A phenylalanine on one helix of the target, surrounded by the binder's side chains, was the landmark of this site. The target was a polymerase nucleotidyl transferase domain-containing protein from Flexistipes, possibly just one domain of it, and the binder was a helical minibinder of 90 residues. All structures and binding effects described here were predicted by computer, not measured.

Target sequence: MAAVKKGHTKKQMLEYLRELKPELKRLYGINEIAVFGSFVRDNEPEYNDIDIIIIDMDRKNGFLIAKAKRYLMEKLNTDVDIGFYSAMNPYIKKNIREDIIHV

Starting binder: MMTYKETFKKYSKGLSKEDLKDMELFLEMIEKAISKMSKKELKALEKWFQFLHLMYVKGYSEEEIEKYLGIPYEEVEDILNKIYEKARNQ

Modelled complex:
């Protein structure tokens, strides 16, 4: 059985992510993010990763995205997937509008 | 064709350990899309390696690098951001 990380509920993780927002802005120019996917649904007590959507970033830059991803993985001690809201498929955008949580 | 890996190796020389890790992570993030990249996309990736080298190893400003490489960095970034989103969507 793989080791299960203890001590962080989804709510606690969301609160911690909100605490990291000033650093995300200062270091990477990421001004507004949201979470979505299985993390925001509901009945799943466990998560293996966090799906993050960038709503606003000063300058979209793959290198900065990689830096932010590694930063968040280290701080949150979990896998992180990062995407741009503006680049999402229109079908996906319509389906997740109600299923995202702004951070 | 000269692989993106050879170009990466050339322009990653002198990067800090942390910057090297971040470049490697980005390449991992787009790995699924690399085999399907057009010539234009491959050129953008190679220009991006050069840009990072000139900026983080040689210390040139973005403006100086744009003049040297003959391309707006924003144009390179836009292409790479689209490649990244393609890799995420498979």
């Amino acid at each position: 059985m793989a080791a299960v990380k203890k001590g962080h509920t989804k709510k606690q993780m969301l609160e911690y992510l909100r605490e990291l927002k000033p650093e995300l802005k200062r270091l990477y120019g990421i001004n507004e993010i949201a979470v979505f996917g299985s993390f925001v649904r509901d009945n799943e007590p466990e998560y293996n990763d966090i799906d993050i959507i960038i709503i606003d970033m000063d300058r979209k830059n793959g290198f900065l995205i990689a830096k932010a991803k590694r930063y968040l993985m280290e701080k949150l001690n979990t896998d992180v997937d990062i995407g741009f809201y503006s680049a999402m498929n229109p079908y996906i955008k319509k389906n997740i509008r109600e299923d995202i949580i702004h951070v | 064709m000269m692989t993106y890996k050879e170009t990466f190796k050339k322009y990653s020389k002198g990067l800090s350990k942390e910057d090297l890790k971040d470049m490697e992570l980005f390449l991992e993030m787009i790995e699924k899309a690399i085999s399907k990249m057009s010539k234009k996309e491959l050129k953008a990736l190679e220009k991006w390696f050069q840009f990072l080298h000139l900026m983080y190893v040689k210390g040139y400003s973005e403006e100086e690098i744009e003049k040297y490489l003959g391309i707006p960095y924003e144009e390179v970034e836009d292409i790479l951001n689209k490649i990244y989103e393609k890799a995420r969507n498979q």

That phenylalanine, F63, shared its helix with the basic K67 and R70. The target also offered a loop (R59, K60, N61) and a strand (D81 to F84). The binder's second and third helices faced the target helix, its fourth reached the loop, and its fifth ran along both loop and strand. Each design was made from the incumbent, the best so far, and compared with it.

## Position 52

The first substitution was L to I at position 52, in the third helix, where leucine packed against the target's F63. The design was superior by the score and became the incumbent. Isoleucine touched the same ring. Its different branching may have fitted better, though the contacts showed no clear reason.

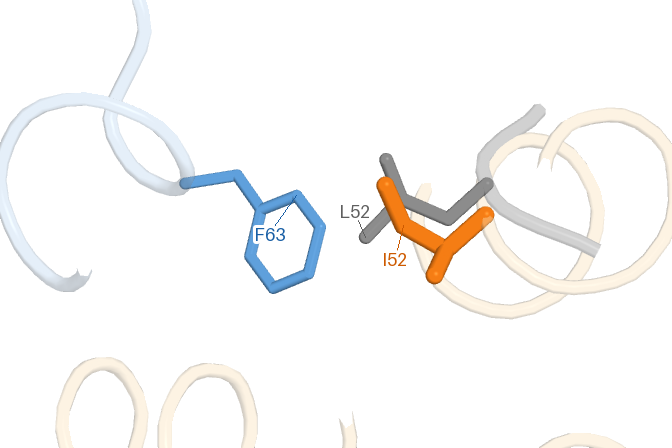
L to I at position 52 beside the target's F63, with the old side chain gray, the new one orange and target residues blue. In every panel, a dashed line is a polar contact in that particular model; a bond that most other predictions lack is treated as absent in the text.

## Position 85

Next came E to K at position 85, a fifth-helix glutamate lying against the target's F84 and A87. Weaker binding was predicted, so the incumbent stayed. Lysine touched only A87, while the binder's E77 traded its bonds to the target's R59 and N61 for one to the G62 backbone. Added positive charge may have suited this basic surface poorly.

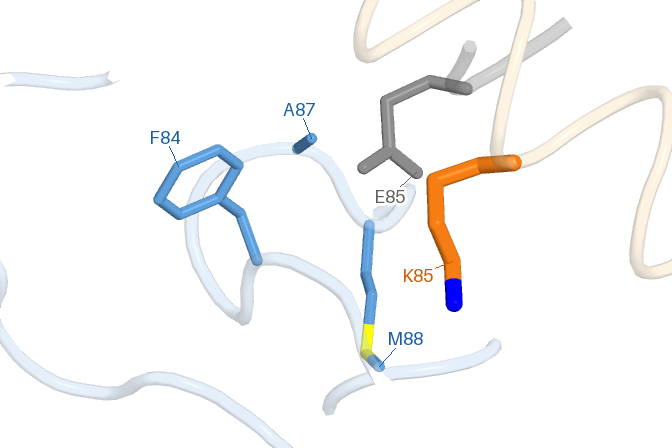
E to K at position 85, with the target's F84, A87 and M88.

## Position 22

D to P at position 22 replaced a second-helix aspartate that packed on the target's F63 and K67 and formed salt bridges with K67 and R70. The predicted loss was large, and no reliable pose emerged. Proline has no charge and disrupts helical hydrogen bonding, either of which could have mattered.

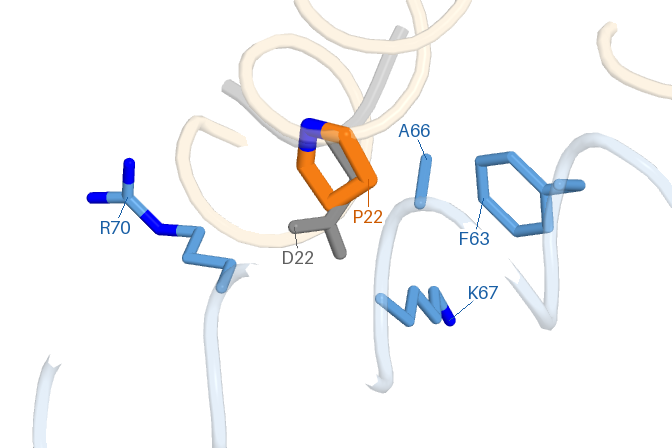
D to P at position 22, with the target's F63, A66, K67 and R70.

## Positions 77 and 85

This design combined E to A at position 77 with E to R at position 85. E77 had bonded to the target's R59 and N61, and E85 had rested on its F84 and A87. The pair was far inferior by the score. Alanine touched the target's K60, arginine only grazed A87 and I92, and the binder's R88 lost its contacts with the I82 backbone and G83. The fifth helix seemed to have loosened, though neither substitution could be singled out.

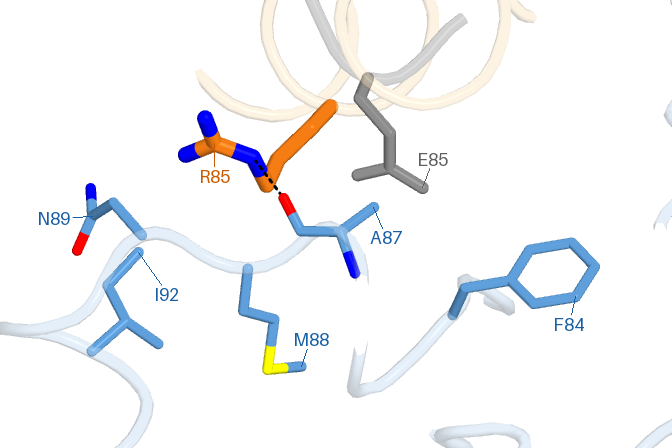
E to R at position 85, with the target's F84, A87 and I92.

## Positions 18, 22 and 77

Here the substitutions were E to M at position 18, D to W at position 22 and E to D at position 77. E18 and D22 had both paired with the target's R70, and E77 with its R59. The design was predicted to bind far more weakly and could not be placed with confidence. Removing the acids around R70 while adding a bulky ring was a plausible cause.

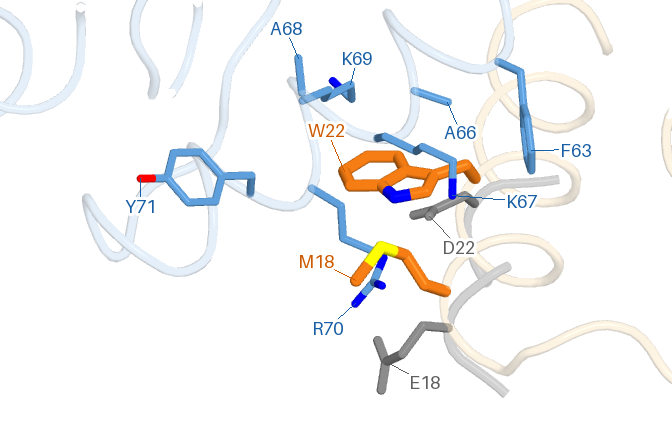
D to W at position 22 and E to M at position 18, laid onto the earlier design's pose, near the target's F63, K67 and R70.

## Positions 26, 62 and 81

F to W at position 26 came with E to D at position 62 and N to R at position 81. F26 had covered the target's G62, the binder's E62 had paired with R59, and N81 had brushed K60, N61 and G62. The result was a predicted loss. Tryptophan and aspartate kept the old contacts, while arginine packed on the target's K60 and F84, bringing like charges together at K60. That repulsion may have contributed, but the binder's E77 also lost its bonds to R59 and N61.

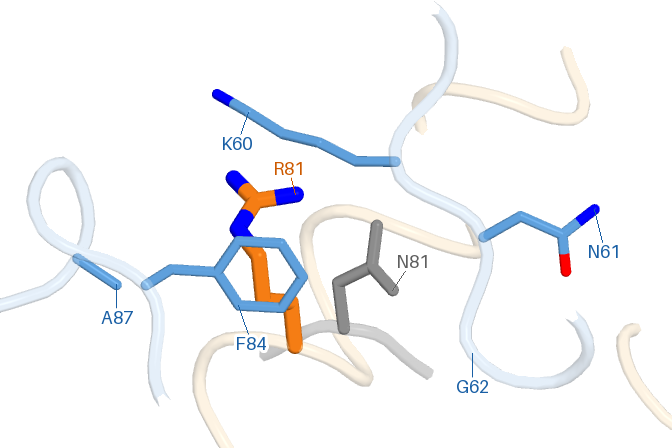
N to R at position 81, with the target's K60, N61, G62 and F84.

## Positions 77, 85 and 88

The fifth helix received E to D at position 77, E to Q at position 85 and R to K at position 88. E77 had held the target's R59 and N61, and E85 its F84 and A87. R88 had formed a salt bridge with the target's D81, hydrogen-bonded to the I82 backbone and packed on I82 and G83. This design was inferior by the score. Aspartate bonded to the loop backbone instead of R59, glutamine touched only A87, and lysine kept just the salt bridge. A thinner grip on the strand was one possible explanation.

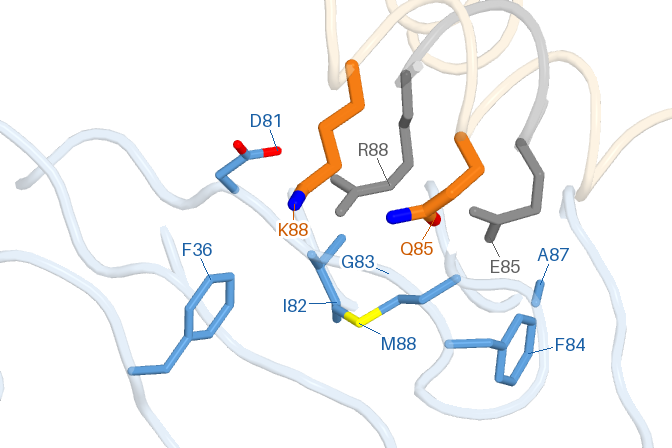
R to K at position 88 and E to Q at position 85, with the target's D81, I82, G83, F84 and A87.

## Position 62

E to K at position 62 reversed the charge of the fourth-helix partner of the target's R59. A large predicted loss followed. Lysine found no lasting contact, and a new one between the binder's Y84 and the target's I65 did not compensate. Since this substitution came alone, it suggested that R59 favored an acid here.

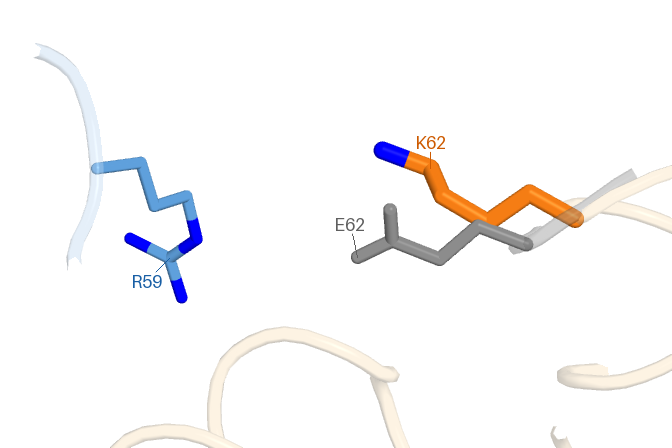
E to K at position 62, with the target's R59.

## Position 22 again

D to E at position 22 lengthened the acid that touched the target's F63 and bridged K67 and R70. Binding was predicted to be much weaker, and the model gave no trustworthy pose. The charge was unchanged, so this position probably depended on aspartate's short reach as well.

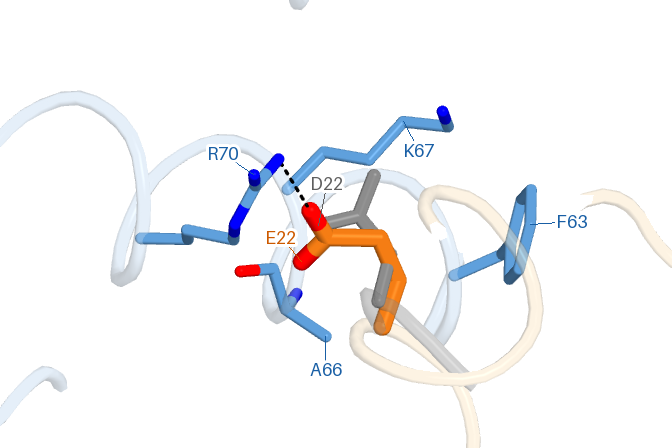
D to E at position 22, with the target's F63, A66, K67 and R70.

## Positions 71, 77 and 88

I to V at position 71, a loop residue without steady target contact, accompanied E to D at position 77 and R to K at position 88. E77 had engaged the target's R59 and N61, and R88 its D81, I82 and G83. The design was predicted to bind more weakly. Valine made no steady contact either, aspartate again gave up R59, and lysine kept D81 and G83 but missed I82. Arginine's broad guanidinium group may have been better at bonding to an acid and a backbone at once.

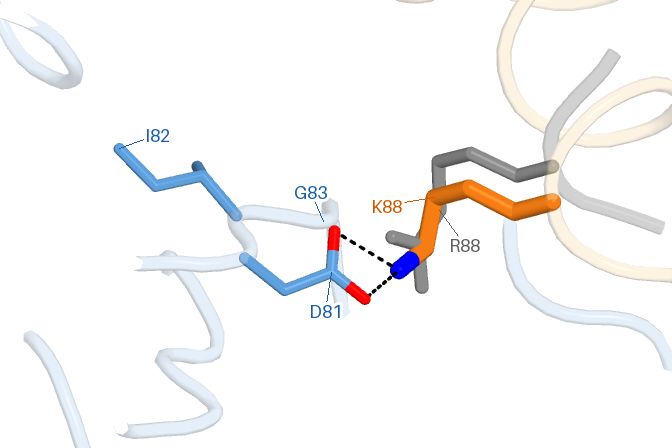
R to K at position 88, with the target's D81, I82 and G83.

## Positions 18 and 74

E to I at position 18 was paired with E to P at position 74. E18 had made a salt bridge and a backbone hydrogen bond with the target's R70, whereas the binder's E74 barely reached R59. By the score the design was far inferior, and its pose was uncertain. The lost acid, the proline in the fifth helix, or both could have been responsible.

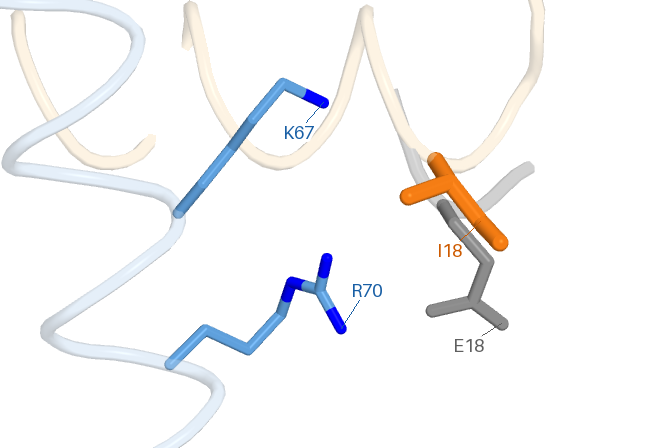
E to I at position 18, with the target's K67 and R70.

## Positions 18, 80 and 83

This design carried E to D at position 18, the partner of the target's R70, plus L to M at position 80 and I to V at position 83, neither steadily touching the target. It brought a predicted gain, and all three substitutions entered the incumbent. Aspartate preserved the bonds to R70, and M80 and V83 remained off the interface. The binder's Y73 gained a hydrogen bond to the target's N61, and M23 left F63. These shifts did not clearly explain the gain.

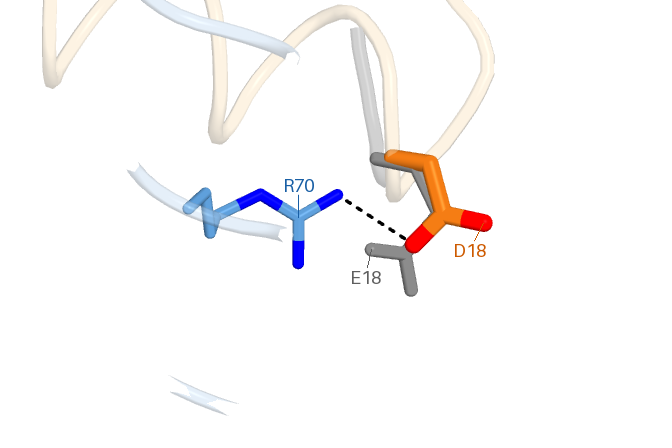
E to D at position 18, with the target's R70.

## Positions 77 and 81

E to N at position 77 came with N to I at position 81. E77 had bonded to the target's R59 and N61, and N81 in this incumbent to the backbone of K60 and G62. Tighter binding was predicted, and both were carried forward. N77 packed on N61 and bonded to the G62 backbone, while I81 packed on the target's K60 and F84. The new nonpolar contact may have outweighed the lost salt bridge, although the substitutions were not tested separately.

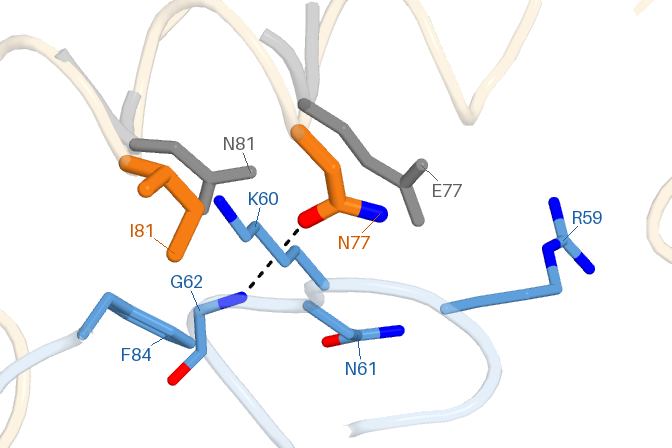
N to I at position 81 and E to N at position 77, with the target's R59, K60, N61, G62 and F84.

## Positions 21, 48 and 56

The substitutions were K to D at position 21, W to V at position 48 and Y to M at position 56. K21 had lain against the target's R70 despite their like charges, and both aromatics had packed on F63. The predicted loss was large. Aspartate still touched R70 but formed no salt bridge, valine lost steady contact, and methionine only skimmed F63. Uncovering that ring seemed the likeliest cost.

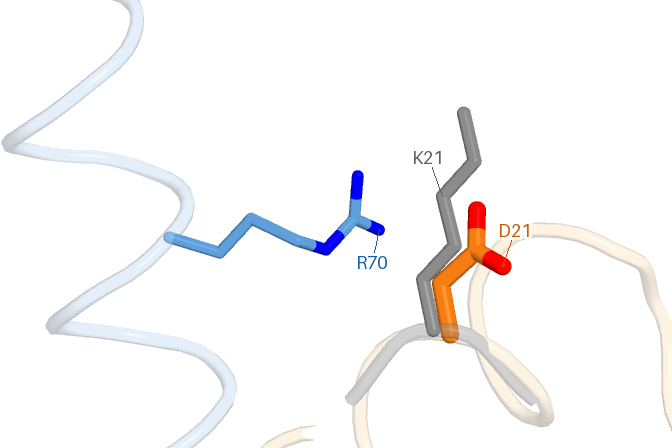
K to D at position 21, with the target's R70.

## Positions 18 and 88

D to E at position 18 was combined with R to N at position 88. D18 had held the target's R70, and R88 its D81, I82 and G83. The design proved inferior by the score. Glutamate kept the bonds to R70 but approached the target's like-charged E74. Asparagine, short and neutral, lost touch with the strand, which probably mattered more.

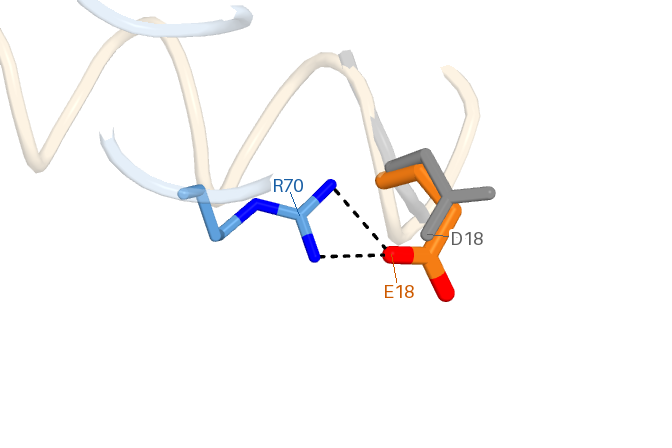
D to E at position 18, with the target's R70.

## Position 18

D to E at position 18 was then made alone, at the same contact with the target's R70. Predicted binding was essentially unchanged, and the incumbent kept D18. Glutamate made the same salt bridge and backbone bond, so either acid apparently served. This pointed to R to N at position 88 as the source of the preceding loss.

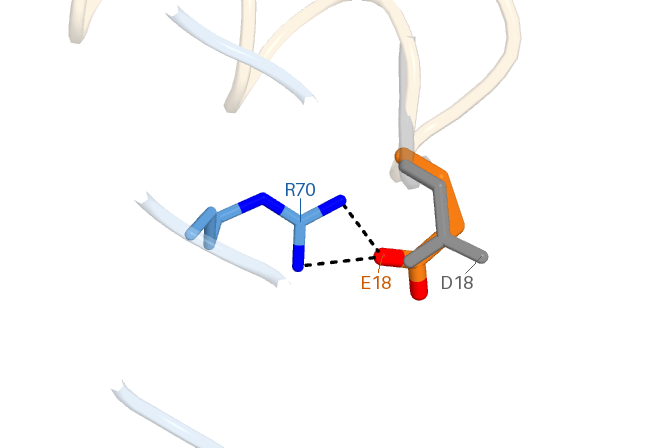
D to E at position 18 on its own, with the target's R70.

## Position 26

F to I at position 26 replaced the second-helix ring lying over the target's G62. The design was predicted to bind far more weakly. Isoleucine packed on the target's F63 and A66 instead, while the binder's D18 lost its packing on R70 and R88 its bond to I82. Glycine leaves the backbone exposed, and a flat ring probably covered it better than a branched chain could.

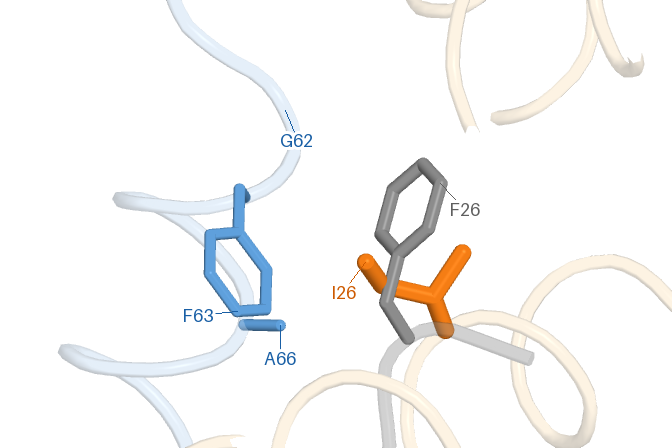
F to I at position 26, with the target's G62, F63 and A66.

## What the predictions favored

The best design overall carried D18, I52, N77, M80, I81 and V83. It was far superior to the start by the score, and its interface was predicted with confidence.

Final binder: MMTYKETFKKYSKGLSKDDLKDMELFLEMIEKAISKMSKKELKALEKWFQFIHLMYVKGYSEEEIEKYLGIPYEEVNDIMIKVYEKARNQ

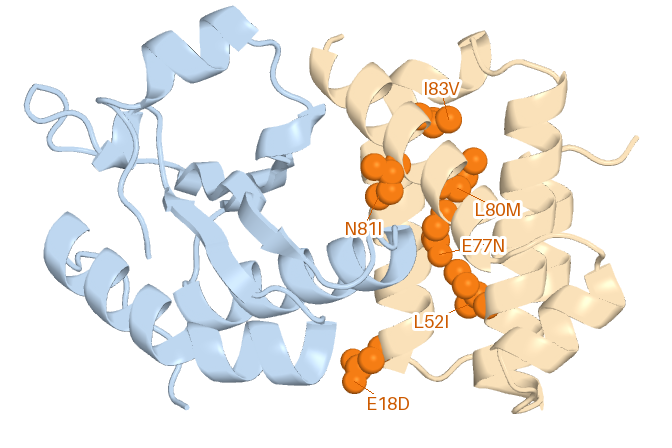
The whole final complex, with the target pale blue, the binder pale orange and side chains that differ from the start as orange spheres.

The predictions favored acids facing this target's basic residues: aspartate specifically at binder position 22 for K67 and R70, either acid at 18 for R70, and an acid at 62 for R59. They favored nonpolar cover for the target helix, with W48, I52 and Y56 around F63 and an aromatic ring at 26 over G62. Along the fifth helix, they favored N77 together with I81 against the target's loop and F84, glutamate at 85, and arginine at 88 to bond with D81 and the I82 backbone.

The changes to avoid were lysine at 62 or 85, proline or a longer side chain at 22, and isoleucine at 26. Evidence from combined substitutions also argued against shrinking the aromatics around F63 or shortening the side chain at 88.